# Shaping a nanobody against a phage transglycosylase domain

The target was transglycosylase SLT domain 1 from an uncultured Caudovirales phage.

Target sequence: MPAHTEAATRGDCPQHHAILKRYGLPPKIFGPIAYRESRCSFTSISAIRKSTGRPDVGLLQIQGSWKTVTHRVCRLKPNENHIVALTRPDCQLRVAAYLYADGKGLGHWRATSGTHG

Starting nanobody: QVQLQQSGGGLVQAGGSLRLSCAASGRTNVLKLMGWFRQAPGKEREFVGGIDLTEGTITYADSVRGRFTISRDDAKATVYLQMNSLKPEDTAVYYCATNYVGIELSREEEYDIWGQGTQVTVSS

Modelled complex:
Amino acid sequence: MPAHTEAATRGDCPQHHAILKRYGLPPKIFGPIAYRESRCSFTSISAIRKSTGRPDVGLLQIQGSWKTVTHRVCRLKPNENHIVALTRPDCQLRVAAYLYADGKGLGHWRATSGTHG
Amino acid sequence: QVQLQQSGGGLVQAGGSLRLSCAASGRTNVLKLMGWFRQAPGKEREFVGGIDLTEGTITYADSVRGRFTISRDDAKATVYLQMNSLKPEDTAVYYCATNYVGIELSREEEYDIWGQGTQVTVSS
Repeated sequence: MPAHTEAATRGDCPQHHAILKRYGLPPKIFGPIAYRESRCSFTSISAIRKSTGRPDVGLLQIQGSWKTVTHRVCRLKPNENHIVALTRPDCQLRVAAYLYADGKGLGHWRATSGTHG
Repeated sequence: QVQLQQSGGGLVQAGGSLRLSCAASGRTNVLKLMGWFRQAPGKEREFVGGIDLTEGTITYADSVRGRFTISRDDAKATVYLQMNSLKPEDTAVYYCATNYVGIELSREEEYDIWGQGTQVTVSS
């Protein structure tokens, strides 16, 4: 049936374009990034990075080292686990929007966004 | 890094009109929401209306729908609140507010950056 046809042919997570746009993340830019980062999955968790001791998390593979930013932006209680929170679409996309707006822009996704420099 | 400068308030008779301006300076091309709130003496601050700058959605509180209009001038990084058919109940300090990441126009907790406020007084 047609549910997978659009996603299978594009490599840009079209099922997430509306929610990306809602959070101010242009789907033409972030759809392909999401495909390359997580194959369109909000619940993707990478292997632990030796440099930080934490994984990359979610649709856009937000680094687990962003603990303080994640707590503030997602309004987490002090005892909430920010890695788990980053698997939730609202928290994932708010943190991604924060990072996109922070002056580095797509620099947070340099390997998967193509050349923007 | 973004600052908001408000202008356009004052005293007006009932039935009159005012236009409030909210001019953003700094890194304005990354702003997500622009909201207008008001606080009358002795009352809680309440949402008046707002615009999602990336989606173009505009929402108004029921008490002002049909009387107030929000517009934008992207070249000046300015959002306007046109207030028509003003009533004494519209008397309040009006605030504009913005953020980088918000998605819920009417929730004041979504907004991190606030203008200084401007008084609107509607006399009978």

The site comprised helix and loop residues around target Arg22 to Gly24 and Arg94 to Ala101, together with Arg75. It combined basic side chains with hydrophobic surface, and the starting binder engaged it through its CDR1 and CDR3 loops. Numbering is sequential along each chain and follows no antibody scheme. All structures and binding effects were predicted by computation, with nothing measured experimentally.

## 1. I103V

Binder Ile103, in CDR3, rested against target Arg22 and Tyr23. Shortened to valine, it gave a design that ranked better and became the working design. Val103 kept both contacts, while binder Val101 gained target Arg94 and binder Tyr100 lost target Ala101. One fewer carbon may have let the loop settle more comfortably.

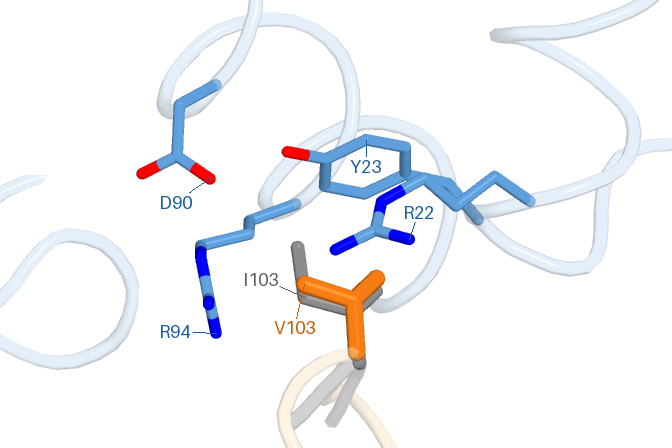
I103V beside target Arg22 and Tyr23, with the old side chain gray, the new one orange and target residues blue. Throughout, dashed lines are the polar contacts of just the one model drawn; only those that persist from model to model count as bonds in the text.

## 2. T54Y

In CDR2, binder Thr54 only grazed target Gly24. Tyrosine here ranked better and was carried forward. It lay against target Lys21 and Gly24, probably covering surface beyond threonine's reach. Binder Tyr100 also regained target Ala101, and binder Val103 formed a backbone hydrogen bond to target Arg22.

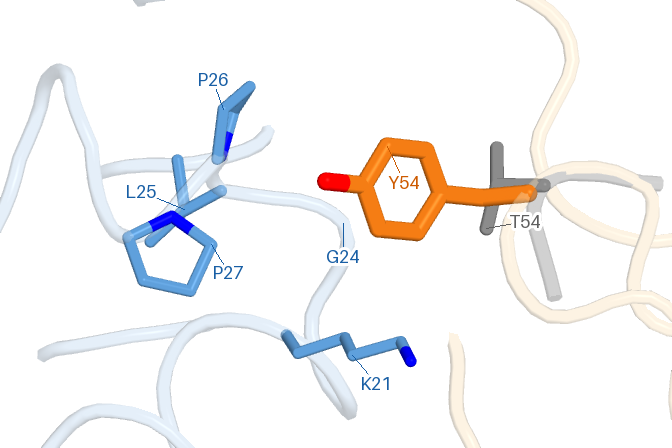
T54Y beside target Lys21, Gly24 and Pro26.

## 3. E110Y

Tyrosine replaced binder Glu110, the CDR3 residue salt-bridged to target Arg94. The design ranked far worse and had no reliable predicted pose. Losing the charge pair was the likely cause.

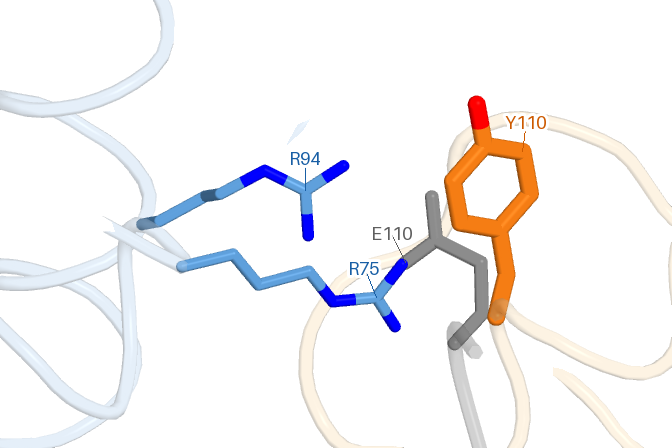
E110Y near target Arg75 and Arg94.

## 4. R27G

Binder Arg27, in CDR1, hydrogen-bonded to the backbone of target Ala101. With glycine there, the design ranked worse. Gly27 made no lasting target contact, suggesting that the long arginine side chain had helped tether this loop.

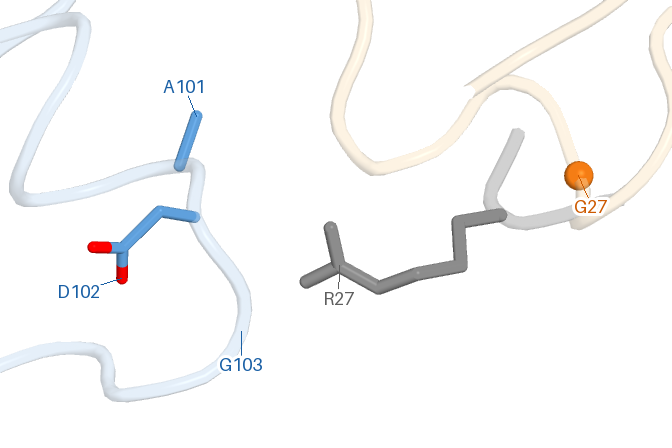
R27G near target Ala101, Asp102 and Gly103.

## 5. Y54R + G102Y

Binder Tyr54 lay against target Lys21 and Gly24, while CDR3 Gly102 lightly touched target Arg22 and Arg94. The double substitution ranked far worse, and the binder could not be placed with confidence. Arginine near a lysine might be repelled, and tyrosine might crowd CDR3, but this design could not separate the effects.

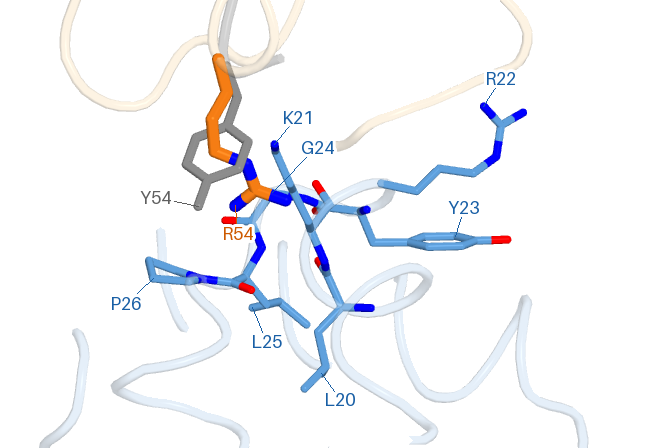
Y54R, with the variant laid onto the earlier design's pose, near target Lys21 and Gly24.

## 6. V103S

Binder Val103 contacted target Arg22 and Tyr23, with a backbone hydrogen bond to the former. Changing it to serine gave a far worse ranking. No dependable pose emerged, plausibly because a small polar group could not replace valine's hydrophobic packing.

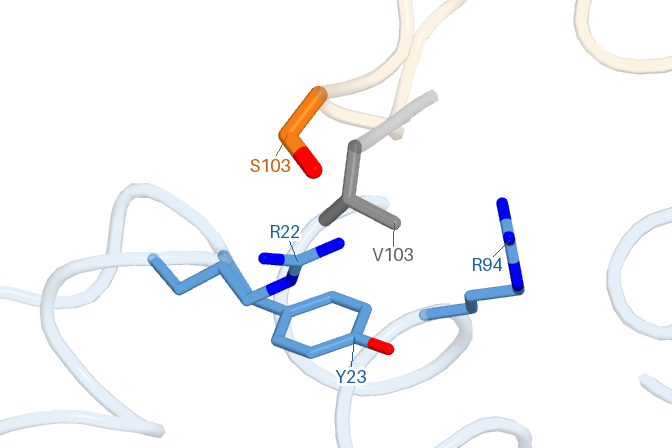
V103S beside target Arg22, Tyr23 and Arg94.

## 7. R27L + E55W

This pair changed binder Arg27, bonded to the backbone of target Ala101, and CDR2 Glu55, which leaned on target Lys21. It ranked far worse than the working design.

Leu27 found no steady partner. Trp55 contacted target Lys21 and Gly24 and hydrogen-bonded to the Lys21 backbone, and binder Asn29 bonded to the backbone of target Asp102. However, binder Lys32 lost its hydrogen bond to the target Arg22 backbone and its packing against Tyr23 and Gly24. The new contacts apparently did not repay those lost.

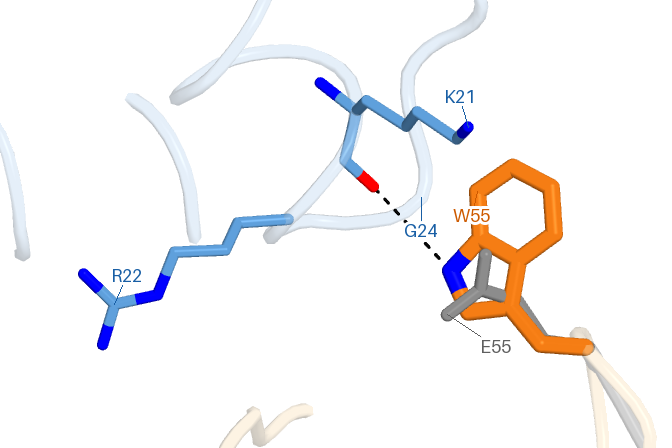
E55W, with the old binder laid onto the new pose, near target Lys21, Arg22 and Gly24.

## 8. D52N

Binder Asp52, in CDR2, made only glancing contact with target Arg22. Its neutral counterpart, asparagine, ranked far worse and left the pose uncertain. Because the shapes are similar, the negative charge may have mattered near this basic site.

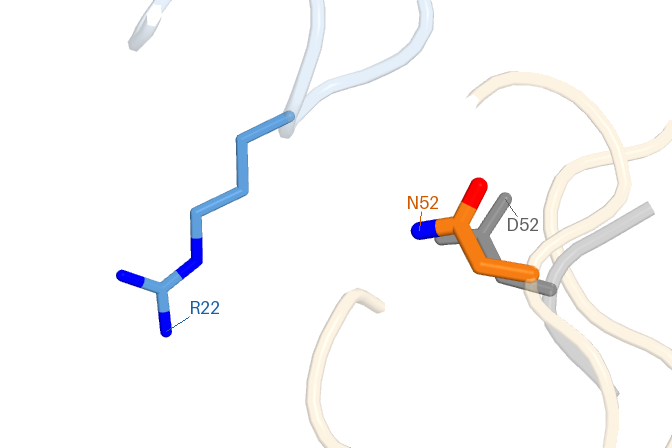
D52N near target Arg22.

## 9. Y54T + E55W

Binder Tyr54, against target Lys21 and Gly24, reverted to threonine, while binder Glu55, also against Lys21, became tryptophan. The result ranked far worse, without a trustworthy pose. The reversion undid an earlier gain, and a ring next door evidently did not make up for it.

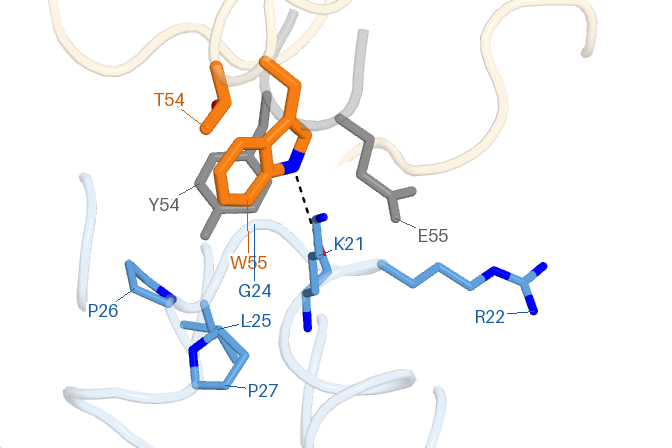
Y54T + E55W near target Lys21, Gly24 and Pro26.

## 10. V103A

Alanine trimmed binder Val103 where it met target Arg22 and Tyr23. This design ranked far worse, and its placement was unresolved. Together with the serine result, this suggested a need for enough nonpolar bulk, with valine fitting better than the larger isoleucine.

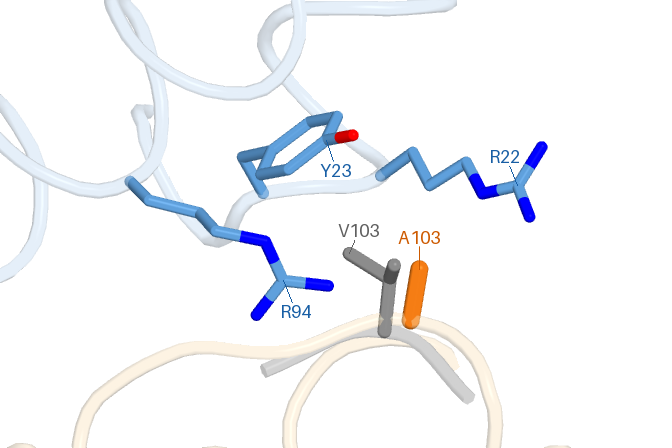
V103A beside target Arg22, Tyr23 and Arg94.

## 11. E110F + D112F

Phenylalanines replaced two CDR3 acids: Glu110, paired with target Arg94, and Asp112, which brushed target Arg72. A far worse ranking followed, with no convincing pose. Removing negative charge near arginines probably hurt, although neither substitution was isolated.

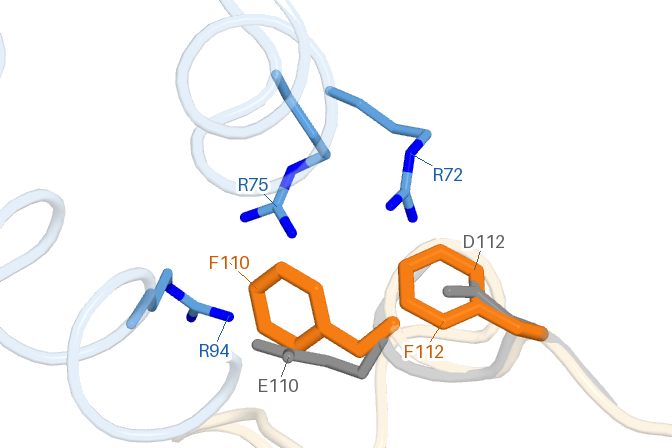
E110F + D112F, with the variant laid onto the earlier design's pose, near target Arg72, Arg75 and Arg94.

## 12. N29S + N99P

Neither binder Asn29 in CDR1 nor Asn99 in CDR3 touched the target consistently. With serine and proline in their places, the design ranked far worse and lacked a reliable pose. Contacts did not explain this, though proline might have distorted CDR3.

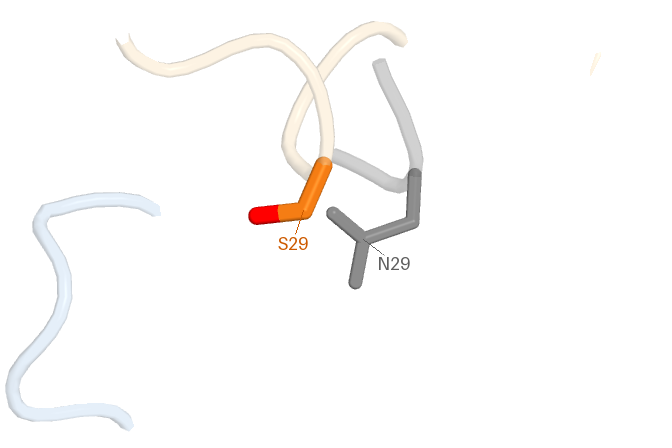
N29S, with no target residue close enough to be drawn.

## 13. G102Y

Binder Gly102, in slight contact with target Arg22 and Arg94, was now changed alone. Tyrosine ranked far worse, with no well-defined pose. This substitution could therefore have sufficed to spoil design 5. The loop may need glycine's small size or backbone freedom.

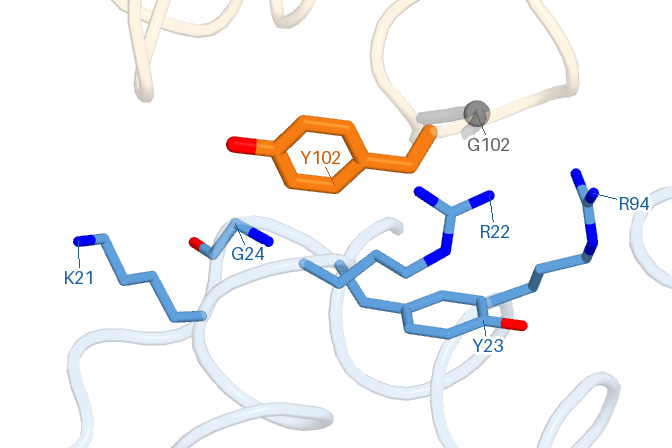
G102Y, with the variant laid onto the earlier design's pose, near target Arg22, Tyr23 and Arg94.

## 14. E110D

Aspartate preserved the charge of binder Glu110, the partner of target Arg94, on a side chain one carbon shorter. The design ranked far worse and could not be positioned confidently. The salt bridge seemed to require reach as well as charge.

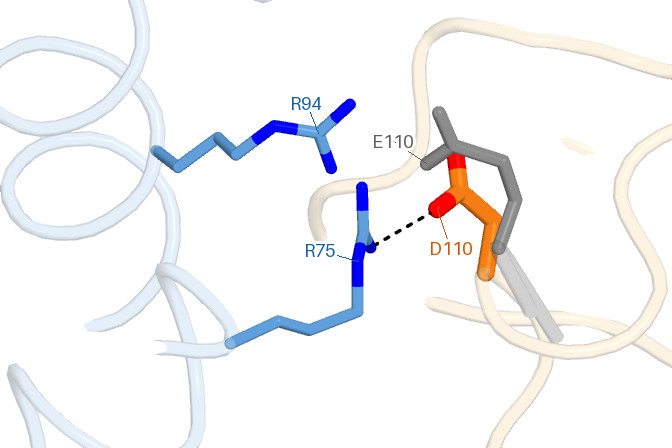
E110D near target Arg75 and Arg94.

## 15. V30M + E104D

Binder Val30, in CDR1, sat against target Ala101, and CDR3 Glu104 skimmed target Arg22. The pair ranked better, and both substitutions entered the working design. Met30 reached target Tyr100 as well as Ala101, whereas Asp104 had no persistent contact. Methionine's longer nonpolar chain offered a plausible explanation, but neither change was tested alone.

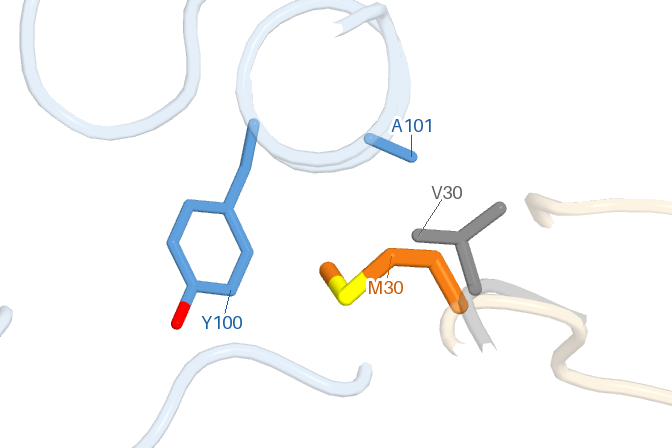
V30M beside target Tyr100 and Ala101.

## 16. D52Y

Tyrosine replaced binder Asp52, at the fringe of target Arg22. Against the new working design, it ranked far worse. Tyr52 held no stable target contact. Like asparagine, it removed the charge, again pointing to an electrostatic role for aspartate.

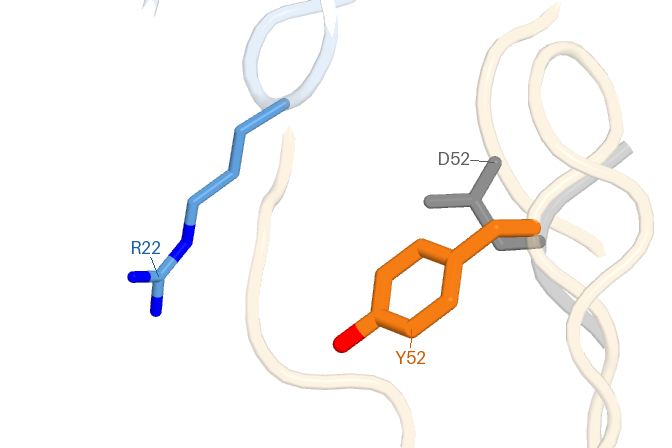
D52Y near target Arg22.

## 17. Y100L

Binder Tyr100, in CDR3, rested on target Ala101. Leucine at this position ranked worse. It kept that contact, but binder Glu110 lost a salt bridge to target Arg75 that the working design had by then acquired. The aromatic ring may have helped hold CDR3 in position.

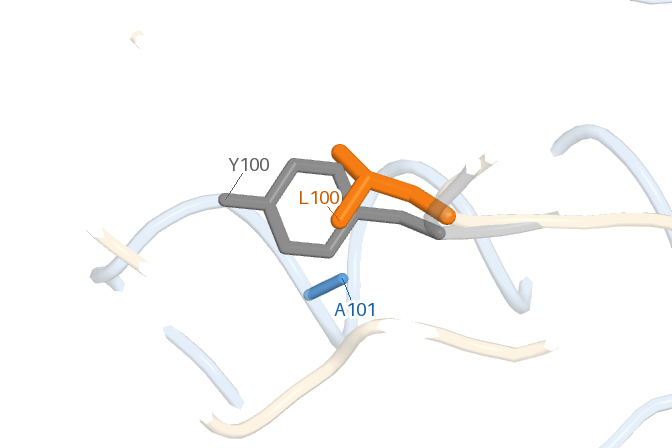
Y100L in the binder, beside target Ala101.

## 18. V101L

Binder Val101 nestled against target Arg94, Ala97 and Tyr98. Enlarging it to leucine made the design rank far worse. Leu101 kept only the latter two contacts. Binder Arg27 also lost its hydrogen bond to target Ala101, and binder Met30 lost target Tyr100 and Ala101. The extra bulk probably pushed CDR1 away from the target.

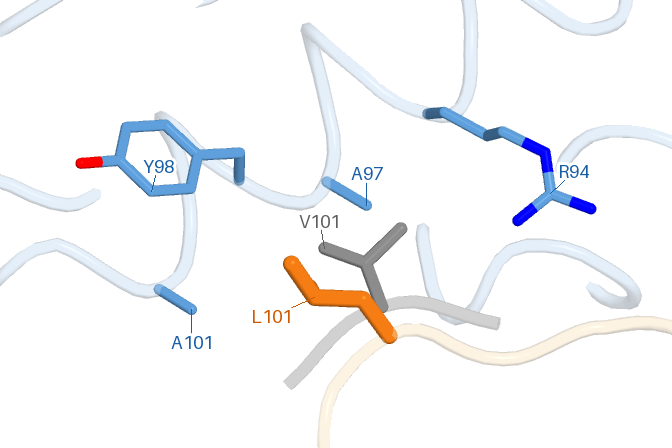
V101L beside target Arg94, Ala97, Tyr98 and Ala101.

## The final design and what the target favored

The best design was design 15, carrying V30M + T54Y + I103V + E104D. It ranked far better than the starting nanobody, and its interface was predicted with confidence.

Final sequence: QVQLQQSGGGLVQAGGSLRLSCAASGRTNMLKLMGWFRQAPGKEREFVGGIDLYEGTITYADSVRGRFTISRDDAKATVYLQMNSLKPEDTAVYYCATNYVGVDLSREEEYDIWGQGTQVTVSS

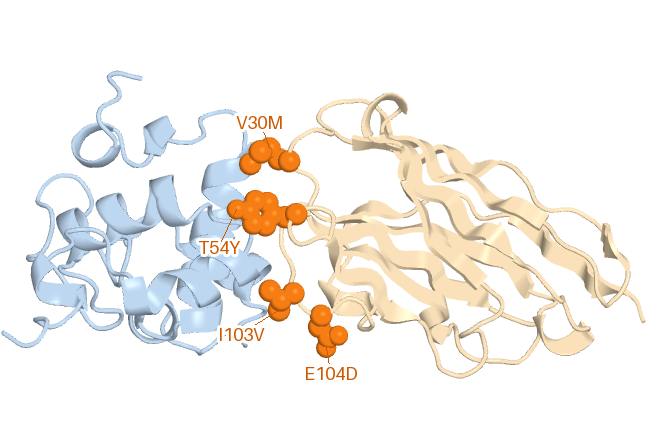
The final complex, with the target pale blue, the binder pale orange and side chains that differ from the start as orange spheres.

In CDR3, the predictions favored compact, branched hydrophobic residues: Val101 against target Arg94, Ala97 and Tyr98, and Val103 against target Arg22 and Tyr23, with glycine between them. They preferred aromatic rings at binder Tyr100, on target Ala101, and binder Tyr54, which in the final model covered target Lys21, Gly24 and Pro26. In CDR1, the long side chains of Arg27 and Lys32 hydrogen-bonded to the target backbone, while Met30 supplied nonpolar contact.

Near the target's arginines, the predictions favored acids: binder Glu110, long enough to bridge target Arg75 and Arg94, and binder Asp52, despite its slight contact. For predicted binding, the changes to avoid in the binder were neutralizing either acid, shortening Glu110, removing the Arg27 side chain, adding bulk at 101 or 102, and going smaller than valine at 103.